Mutating an antibody Fv against a Brachyspira HMA domain

The binder covers a patch of the target made of helices, strand residues and the loops beside them, including a glycine-rich loop that carries a cysteine. The target is an HMA domain-containing protein from Brachyspira, possibly just one domain of it. All structures and binding outcomes here come from a prediction model, and none is measured in an assay.

Target sequence: MKNVTIKIKGMGCQNCVKAVTEELSALDGVSKVNVSLENACAEVEYDESKVSTDKMLDTIKELEYEPSL

Starting Fv: VH: EVQLVESGGDLVKPGGSLKLSCAASGFTVSTGPMSWVRQTPDKRLEWVATILRSGSAKYYPDTVKGRFTISRDNAKNTLYLQMSSLKSEDTAMYYCTRREKINGEILKVRDYWGQGTSVTVSS VL: NIMMTQSPSSLAVSAGEKVTMNCKSSQSLYNSDYEKNYLAWYQQKPGQSPKLLIYWASDRESGVPDRFTGSGSGTDFTLTISSVQTEDLAVYYCHQNLDKIILTFGGGTKLEIK

Predicted structure:
Amino acid sequence: MKNVTIKIKGMGCQNCVKAVTEELSALDGVSKVNVSLENACAEVEYDESKVSTDKMLDTIKELEYEPSL
Amino acid sequence: EVQLVESGGDLVKPGGSLKLSCAASGFTVSTGPMSWVRQTPDKRLEWVATILRSGSAKYYPDTVKGRFTISRDNAKNTLYLQMSSLKSEDTAMYYCTRREKINGEILKVRDYWGQGTSVTVSS
Amino acid sequence: NIMMTQSPSSLAVSAGEKVTMNCKSSQSLYNSDYEKNYLAWYQQKPGQSPKLLIYWASDRESGVPDRFTGSGSGTDFTLTISSVQTEDLAVYYCHQNLDKIILTFGGGTKLEIK
């Protein structure tokens, strides 16, 4: 299990946080997701043999936010 | 070249069921959020369902929760709205919508709308 | 949820007149990361689907005439038509783009041409 912090630019509401949380949690290999509107980031615990950070970034981009590591 | 075509609207009695379809072209339905929005006879626009990219995250307002189910068939590139326990208040033109970047800019959004499909619920 | 309130609900004017319609949101639509207000205006002519007119509160979509002007910030927004044409007969809706899950719209302003 690895941990990553993904910076997220563009979240402006609580449903924004909910959407990011749900979409990251749905990825196979993601075990924990904590999204903070105040800190503009997602903290993700994951199995690197099942999911890549690039997949997490793509997931966030499809919600039209701007993620970075 | 994005196109959304709704179908399946009909006249039904209260308590009835109906399944609406939204055939998509020019994009893949599983790559981002999609929604159903209805327009009631008084011309108000009301959100009725959203499905996120994962396909398992689905959201509804309290007015339709438990009665409507949004879903999609990725092989047919089609979005659905299964409606049950229909009420006269559900009478509306139903649109499917897709939010998309305008001119390739990640921060612009525009909703693509189909032509709508008409649902009438009356005794 | 972000509630949207439009006024007036309807108005009728002669061609060439100026019209103004208003939209209020229950929370600020300003996104400080991008310095944009996530407010759009849609035009729906009789028998048609809604068509995007204004995005980011004040930017005209391609092909939209200069007579349409969006303004405002935060919670208060205005759509102005400087010289109404007969083809502008429509219902106009404001819509917030901040929430990616819940789509909310103003109640609409019906514009009629005398």

Binder residues carry HC (heavy chain) or LC (light chain) and are numbered sequentially along each chain; residues without a prefix belong to the target. Each variant is made from, and compared with, the reference: the best design so far, initially the starting Fv.

What does HC Val109→Tyr/LC Tyr34→Asp/LC Lys100→Ile do? The variant scores level with the reference and is set aside. In CDR-L3, LC Ile100 trades a salt bridge to Glu64 for packing along Leu63, Glu64 and Tyr65. In CDR-L1, LC Asp34 loses the tyrosine's hydrogen bonds to Glu66 and the Lys9 backbone, while HC Tyr109 in CDR-H3 only grazes Glu64. The pose shifts, and new packing may offset the lost polar contacts.

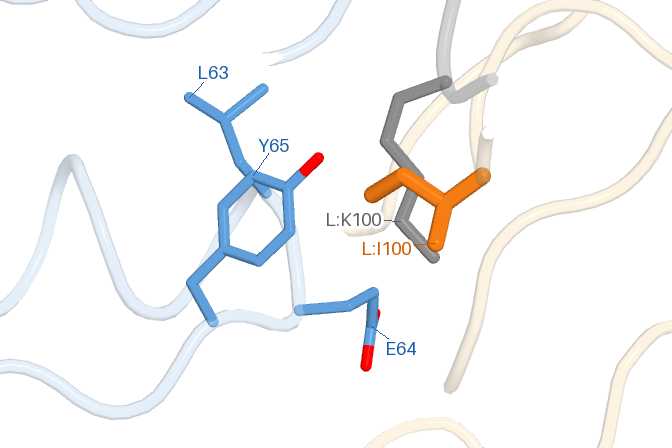
LC Lys100→Ile beside target Leu63, Glu64 and Tyr65, with the old side chain gray, the new one orange and the target blue. Dashes in these pictures mark polar contacts in a single prediction; the description keeps to bonds found in a majority of the models.

How does HC Tyr59→Phe/HC Ile106→Val/LC Tyr34→Gly fare? Predicted affinity is about unchanged, so the reference stays. HC Phe59 in CDR-H2 still rests on Lys18 and adds Glu22, and HC Val106 remains peripheral. LC Gly34 gives up the tyrosine's contacts with Lys9, Gly10 and Glu66, suggesting that this ring is dispensable here.

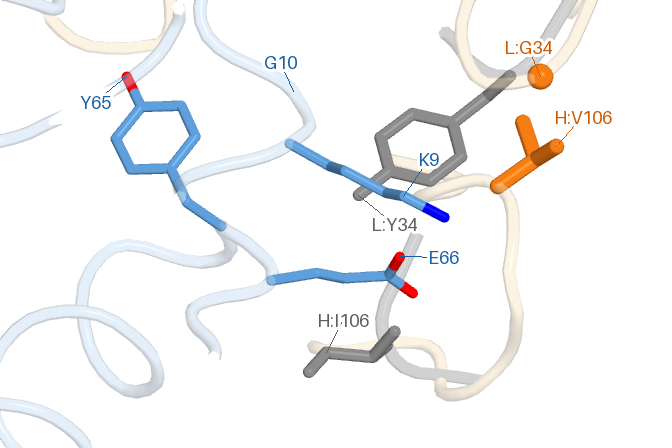
LC Tyr34→Gly and HC Ile106→Val with target Lys9, Gly10, Tyr65 and Glu66.

Does HC Tyr59→Ile/LC Leu98→Thr/LC Lys100→Arg change the prediction? Hardly, and the variant is not kept. LC Arg100 preserves the positive charge, the Glu64 salt bridge and the packing on Tyr65. The smaller LC Thr98 keeps Gly12 but loses Cys13, and HC Ile59 leaves Lys18.

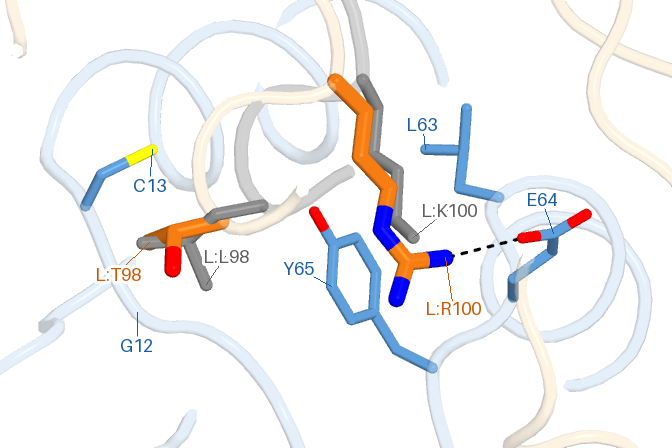
LC Lys100→Arg and LC Leu98→Thr with target Gly12, Cys13, Leu63, Glu64 and Tyr65.

What follows from HC Tyr59→Gly/LC Asp99→Gln/LC Ile101→Val? The modelled interaction gets weaker, and the variant is dropped. In the reference, LC Asp99 hydrogen-bonds to Asn15 and lies against Cys13, LC Ile101 covers Asn15, Lys18 and Ala19, and HC Tyr59 meets Lys18. Disturbing these neighbouring contacts together may be too much, but the variant has no reliable pose to inspect.

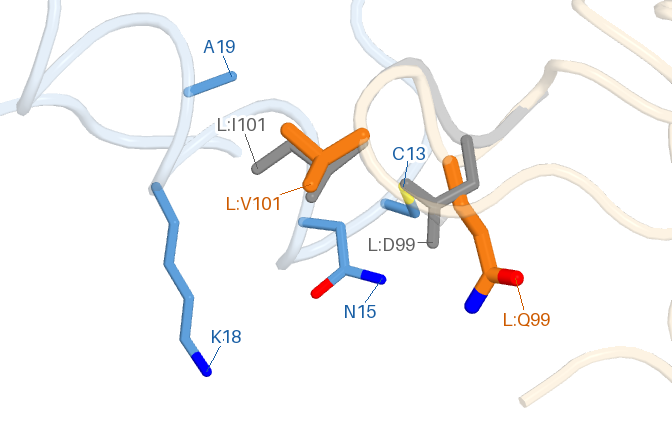
LC Asp99→Gln and LC Ile101→Val with target Cys13, Asn15, Lys18 and Ala19.

Where does HC Ser56→Asp/LC Asp33→Leu land? It scores alongside the reference, which stands. LC Leu33 still leans on Lys9 but cannot make the aspartate's hydrogen bond to the Gly10 backbone. HC Asp56 loses the serine's faint contact with Ala26. The pose shifts, with HC Leu52 leaving Ala19 for Glu62 and Leu63, which may compensate.

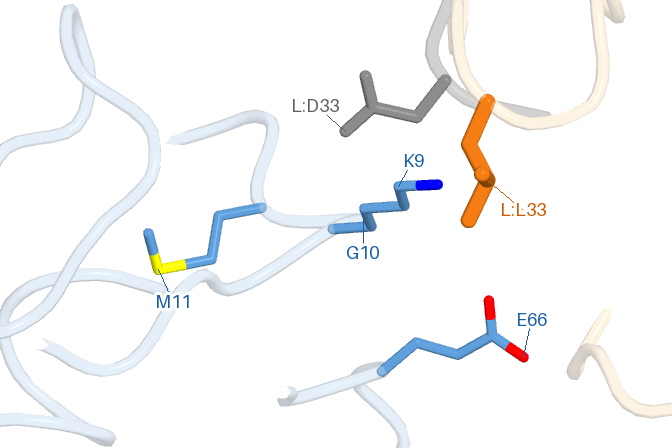
LC Asp33→Leu with target Lys9, Gly10, Met11 and Glu66.

What about the two rings of LC Asp33→Tyr/LC Leu98→His? The variant is neither a better nor a poorer predicted binder and is left behind. LC Tyr33 lies against Lys9 and Glu66, without the Gly10 bond, while its neighbour LC Tyr34 lets go of Lys9. LC His98 retains Gly12 but not Cys13. The rings seem to redistribute contact without improving it.

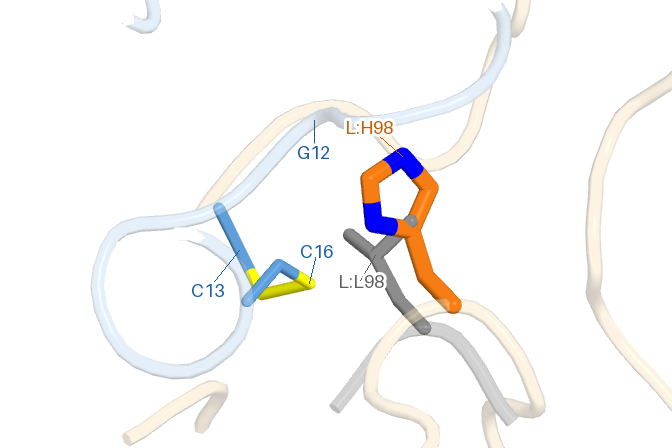
LC Leu98→His with target Gly12, Cys13 and Cys16.

How does HC Tyr59→Ala/LC Tyr34→Leu/LC Leu98→Asp compare? It is inferior by the score and is discarded. No dependable pose emerges. Since glycine and aspartate were tolerated at LC 34, losing that tyrosine is an unlikely explanation alone. Truncating HC 59, or putting a charge where leucine covered Gly12 and Cys13, may matter more.

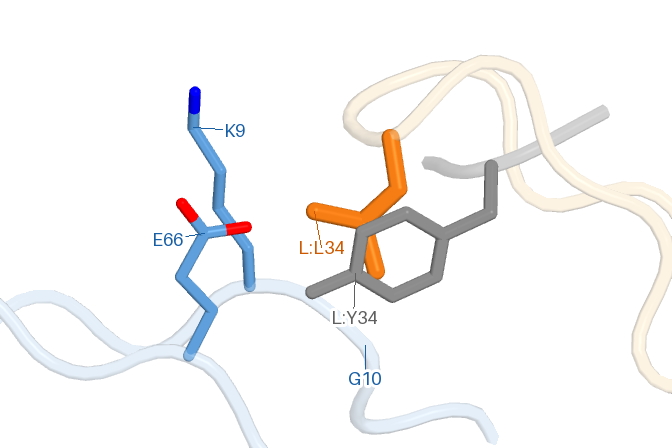
LC Tyr34→Leu with target Lys9, Gly10 and Glu66.

What comes of HC Gly32→Leu/HC Ser56→Ala? Predicted affinity holds steady, and the reference remains. HC 32, in CDR-H1, makes no lasting contact as either residue, and HC Ala56 loses only the marginal touch on Ala26. Both positions appear to lie outside the working interface.

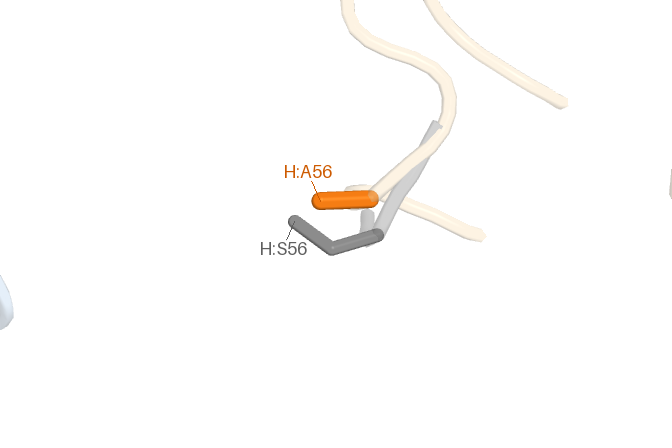
HC Ser56→Ala, with the old binder laid onto the new pose and no target residue close enough to draw.

What is the effect of HC Lys108→Glu/LC Asp33→Ser/LC Ile101→Pro? The variant roughly ties with the reference and is not adopted. LC Ser33 keeps the Gly10 backbone bond, which therefore needs no charge. LC Pro101 gives up the isoleucine's helix packing and just brushes Ala19, while HC 108 stays clear of the target. As the pose shifts, new CDR-H2 backbone bonds to Glu62 may make up the loss.

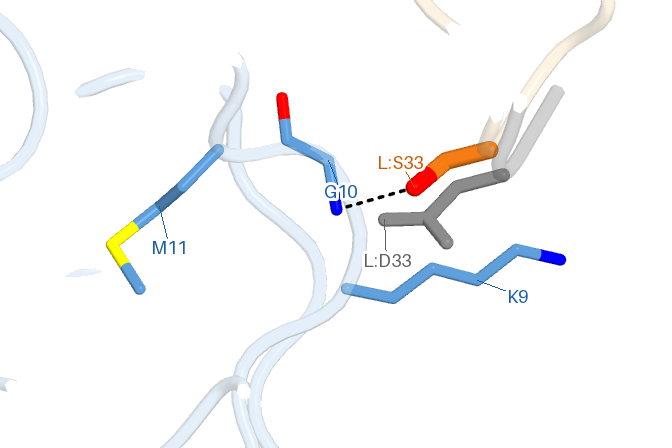
LC Asp33→Ser with target Lys9, Gly10 and Met11.

How does LC Asp33→Lys/LC Asp99→Asn score? It falls far below the reference and is dropped. The aspartates had bonded to the Gly10 backbone and to Asn15, and the variant yields no trustworthy pose. Neutral residues were tolerated at LC 33, so repulsion between the new lysine and Lys9 is plausible. Losing the LC 99 carboxylate could also contribute.

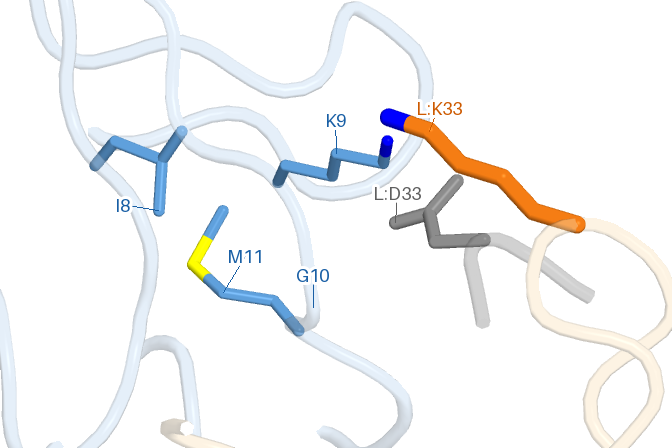
LC Asp33→Lys, laid onto the earlier design's pose, with target Ile8, Lys9, Gly10 and Met11.

What happens with HC Ala57→Thr/HC Gly104→Ser/LC Asn31→Leu? The modelled interaction gets stronger, and this variant becomes the reference. LC Leu31 replaces a hydrogen bond to the Gly10 backbone with packing; having no side chain, glycine lets a nonpolar group approach closely. HC 57 leaves Glu22 to skim Glu23 and Glu62, and HC Ser104 makes no steady contact. The pose shifts so that HC Leu52 and HC Ser54 engage Glu62 and HC Pro33 meets Glu64. Similar shifts earlier brought no gain, and no single mutation can be credited.

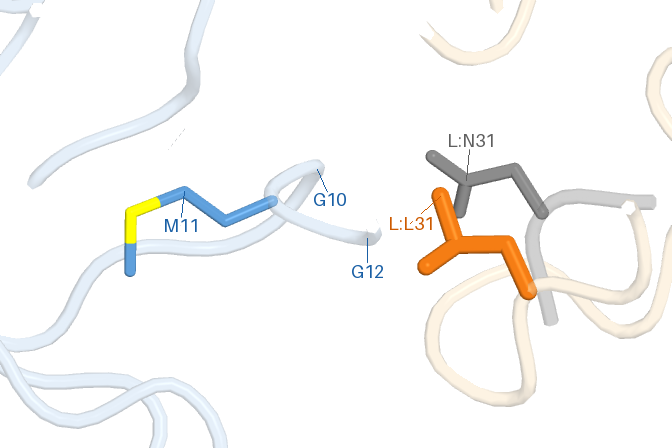
LC Asn31→Leu with target Gly10, Met11 and Gly12.

On this background, what does LC Asp33→Lys/LC Leu98→Thr/LC Ile101→Leu do? Predicted affinity decreases sharply, so the reference stays. There is no reliable pose. LC Thr98 was tolerated earlier, and LC Ile101 now only skirts Ala19 and Leu63. Suspicion again falls on a lysine replacing the aspartate beside Lys9, though that mutation is not isolated.

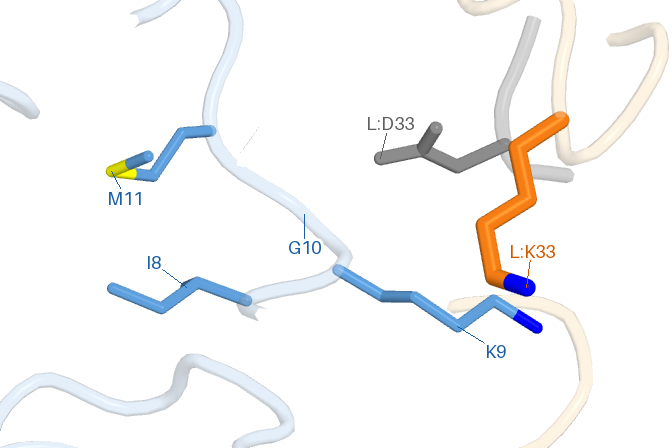
LC Asp33→Lys, laid onto the earlier design's pose, with target Ile8, Lys9, Gly10 and Met11.

How does HC Arg53→Gly/LC Ile101→Lys turn out? It is superior by the score and takes over as the reference. LC Lys101 turns a marginal hydrophobic contact into a salt bridge with Glu22, a good match for this acidic helix face. HC Gly53 surrenders the arginine's salt bridge and backbone bond to Glu62, yet HC Thr57 gains a hydrogen bond to Glu23. The lysine, a more flexible CDR-H2 or both may be responsible.

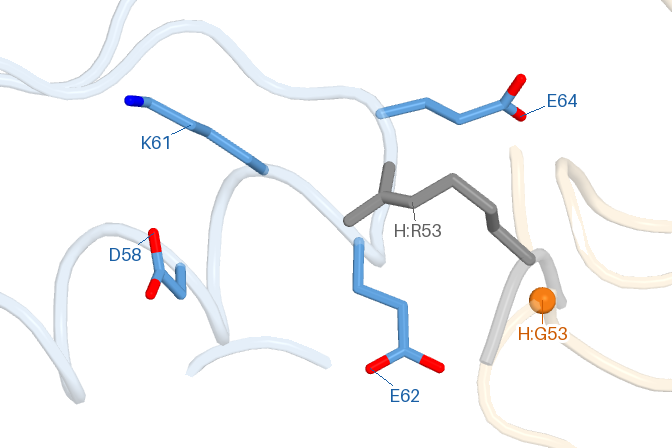
HC Arg53→Gly with target Asp58, Lys61, Glu62 and Glu64.

What does HC Pro33→Met/LC Leu98→Ile bring? The modelled interaction is about as strong as before, and the variant is set aside. HC Met33 extends packing from Glu64 to Leu63, and LC Ile98 reaches Cys13 as well as Gly12. Meanwhile LC Lys101 exchanges its Glu22 salt bridge for a hydrogen bond to Tyr65, so gains and losses may cancel.

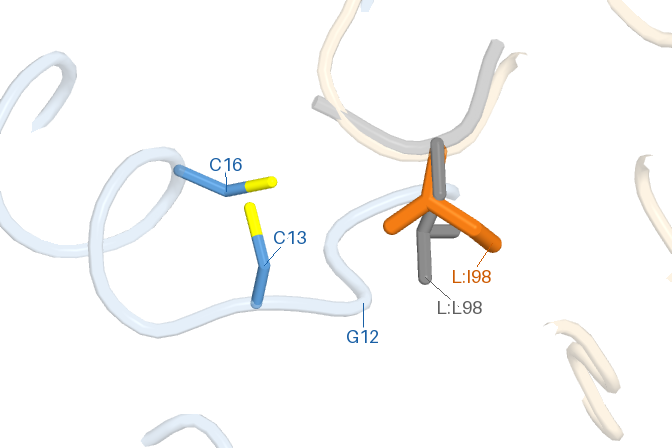
LC Leu98→Ile with target Gly12, Cys13 and Cys16.

What results from HC Tyr59→Ala/LC Asp99→Thr? The variant is a much poorer predicted binder and is not kept. LC Thr99 still touches Asn15 but loses the hydrogen bond and the Cys13 contact. Nearby bonds from LC Asn1 to Asn15 and LC Gln27 to the Gly12 backbone vanish, as does an HC Ser54 bond to Glu62. HC Tyr59 had only light contacts to lose, which points toward the aspartate, although every alanine or glycine tried at HC 59 also accompanies a decline.

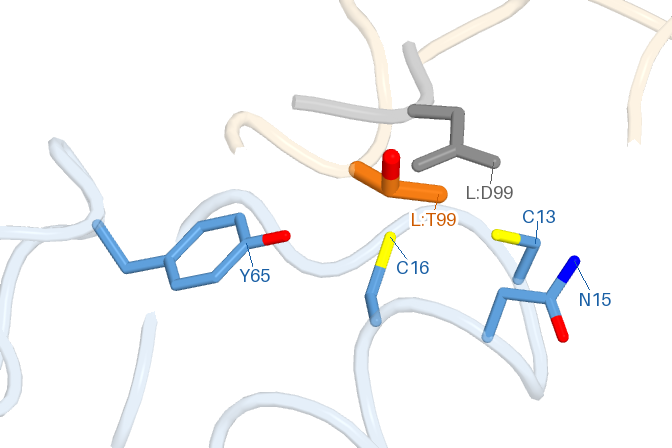
LC Asp99→Thr with target Cys13, Asn15, Cys16 and Tyr65.

Where does HC Pro33→Met/LC Asp33→Ser/LC Lys101→Leu stand? It scores on a par with the reference, which is retained. LC Leu101 gives up the Glu22 salt bridge and joins HC Met33 against Leu63, while LC Ser33 loses the Gly10 bond. Hydrophobic packing on Leu63 seems a workable alternative to the charge pair.

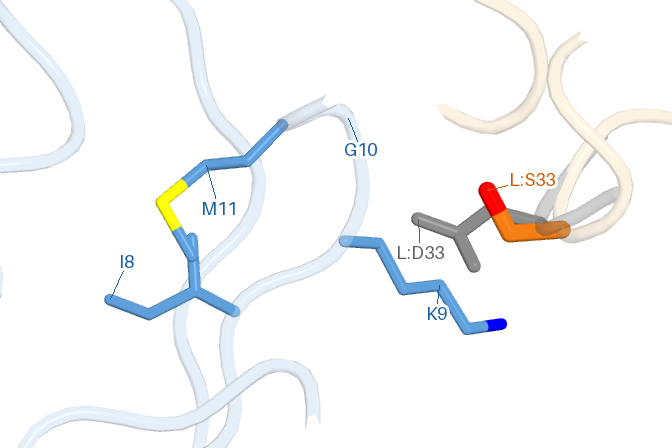
LC Asp33→Ser with target Ile8, Lys9, Gly10 and Met11.

How does HC Ser54→Gly/LC Leu31→Phe fare? The modelled interaction gets far weaker, and the reference stays. HC Ser54 bonded to Glu62 through both backbone and side chain, and glycine removes the hydroxyl while creating a run of three glycines. Phenylalanine may also be too bulky against Gly10. Without a dependable pose, neither explanation can be confirmed.

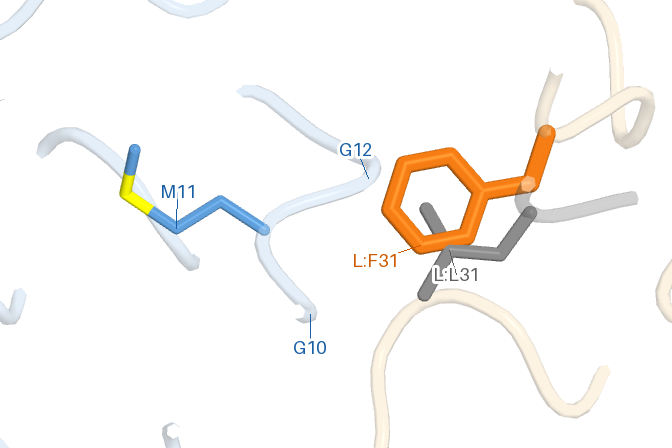
LC Leu31→Phe with target Gly10, Met11 and Gly12.

The best design overall carries HC Arg53→Gly/HC Ala57→Thr/HC Gly104→Ser/LC Asn31→Leu/LC Ile101→Lys. It scores far above the starting Fv, and its predicted interface is moderately confident.

Final Fv: VH: EVQLVESGGDLVKPGGSLKLSCAASGFTVSTGPMSWVRQTPDKRLEWVATILGSGSTKYYPDTVKGRFTISRDNAKNTLYLQMSSLKSEDTAMYYCTRREKINSEILKVRDYWGQGTSVTVSS VL: NIMMTQSPSSLAVSAGEKVTMNCKSSQSLYLSDYEKNYLAWYQQKPGQSPKLLIYWASDRESGVPDRFTGSGSGTDFTLTISSVQTEDLAVYYCHQNLDKKILTFGGGTKLEIK

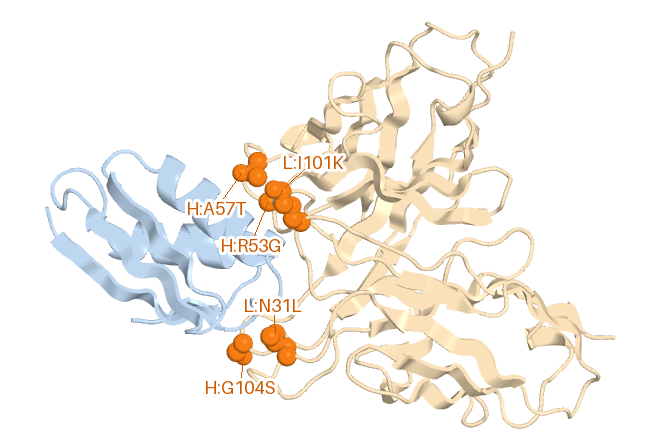
The final complex, with the target pale blue, the binder pale orange and side chains that differ from the start as orange spheres.

So what does this target want? Along its acidic surface, the predictions favor hydroxyl and basic side chains: HC Ser54 at Glu62, HC Thr57 at Glu23, HC Arg99 at Glu64 and LC Lys101 at Glu22, with packing on Leu63 as an alternative to that last pair. At the glycine-rich loop they favor medium-sized nonpolar residues, LC Leu31 on Gly10 and leucine or isoleucine at LC 98 on Gly12. They also favor keeping LC Asp99 against Cys13 and Asn15, since every variant replacing it scores lower. LC 34 and LC 100 touch the target but tolerate some very different side chains, and LC 33 accepts aspartate or several neutral residues.

The predictions argue against lysine at LC 33 beside Lys9, alanine or glycine at HC 59, and the pairing of HC Gly54 with LC Phe31, and they give reason for caution with aspartate at LC 98. Because all these mutations come in groups, each preference remains an inference.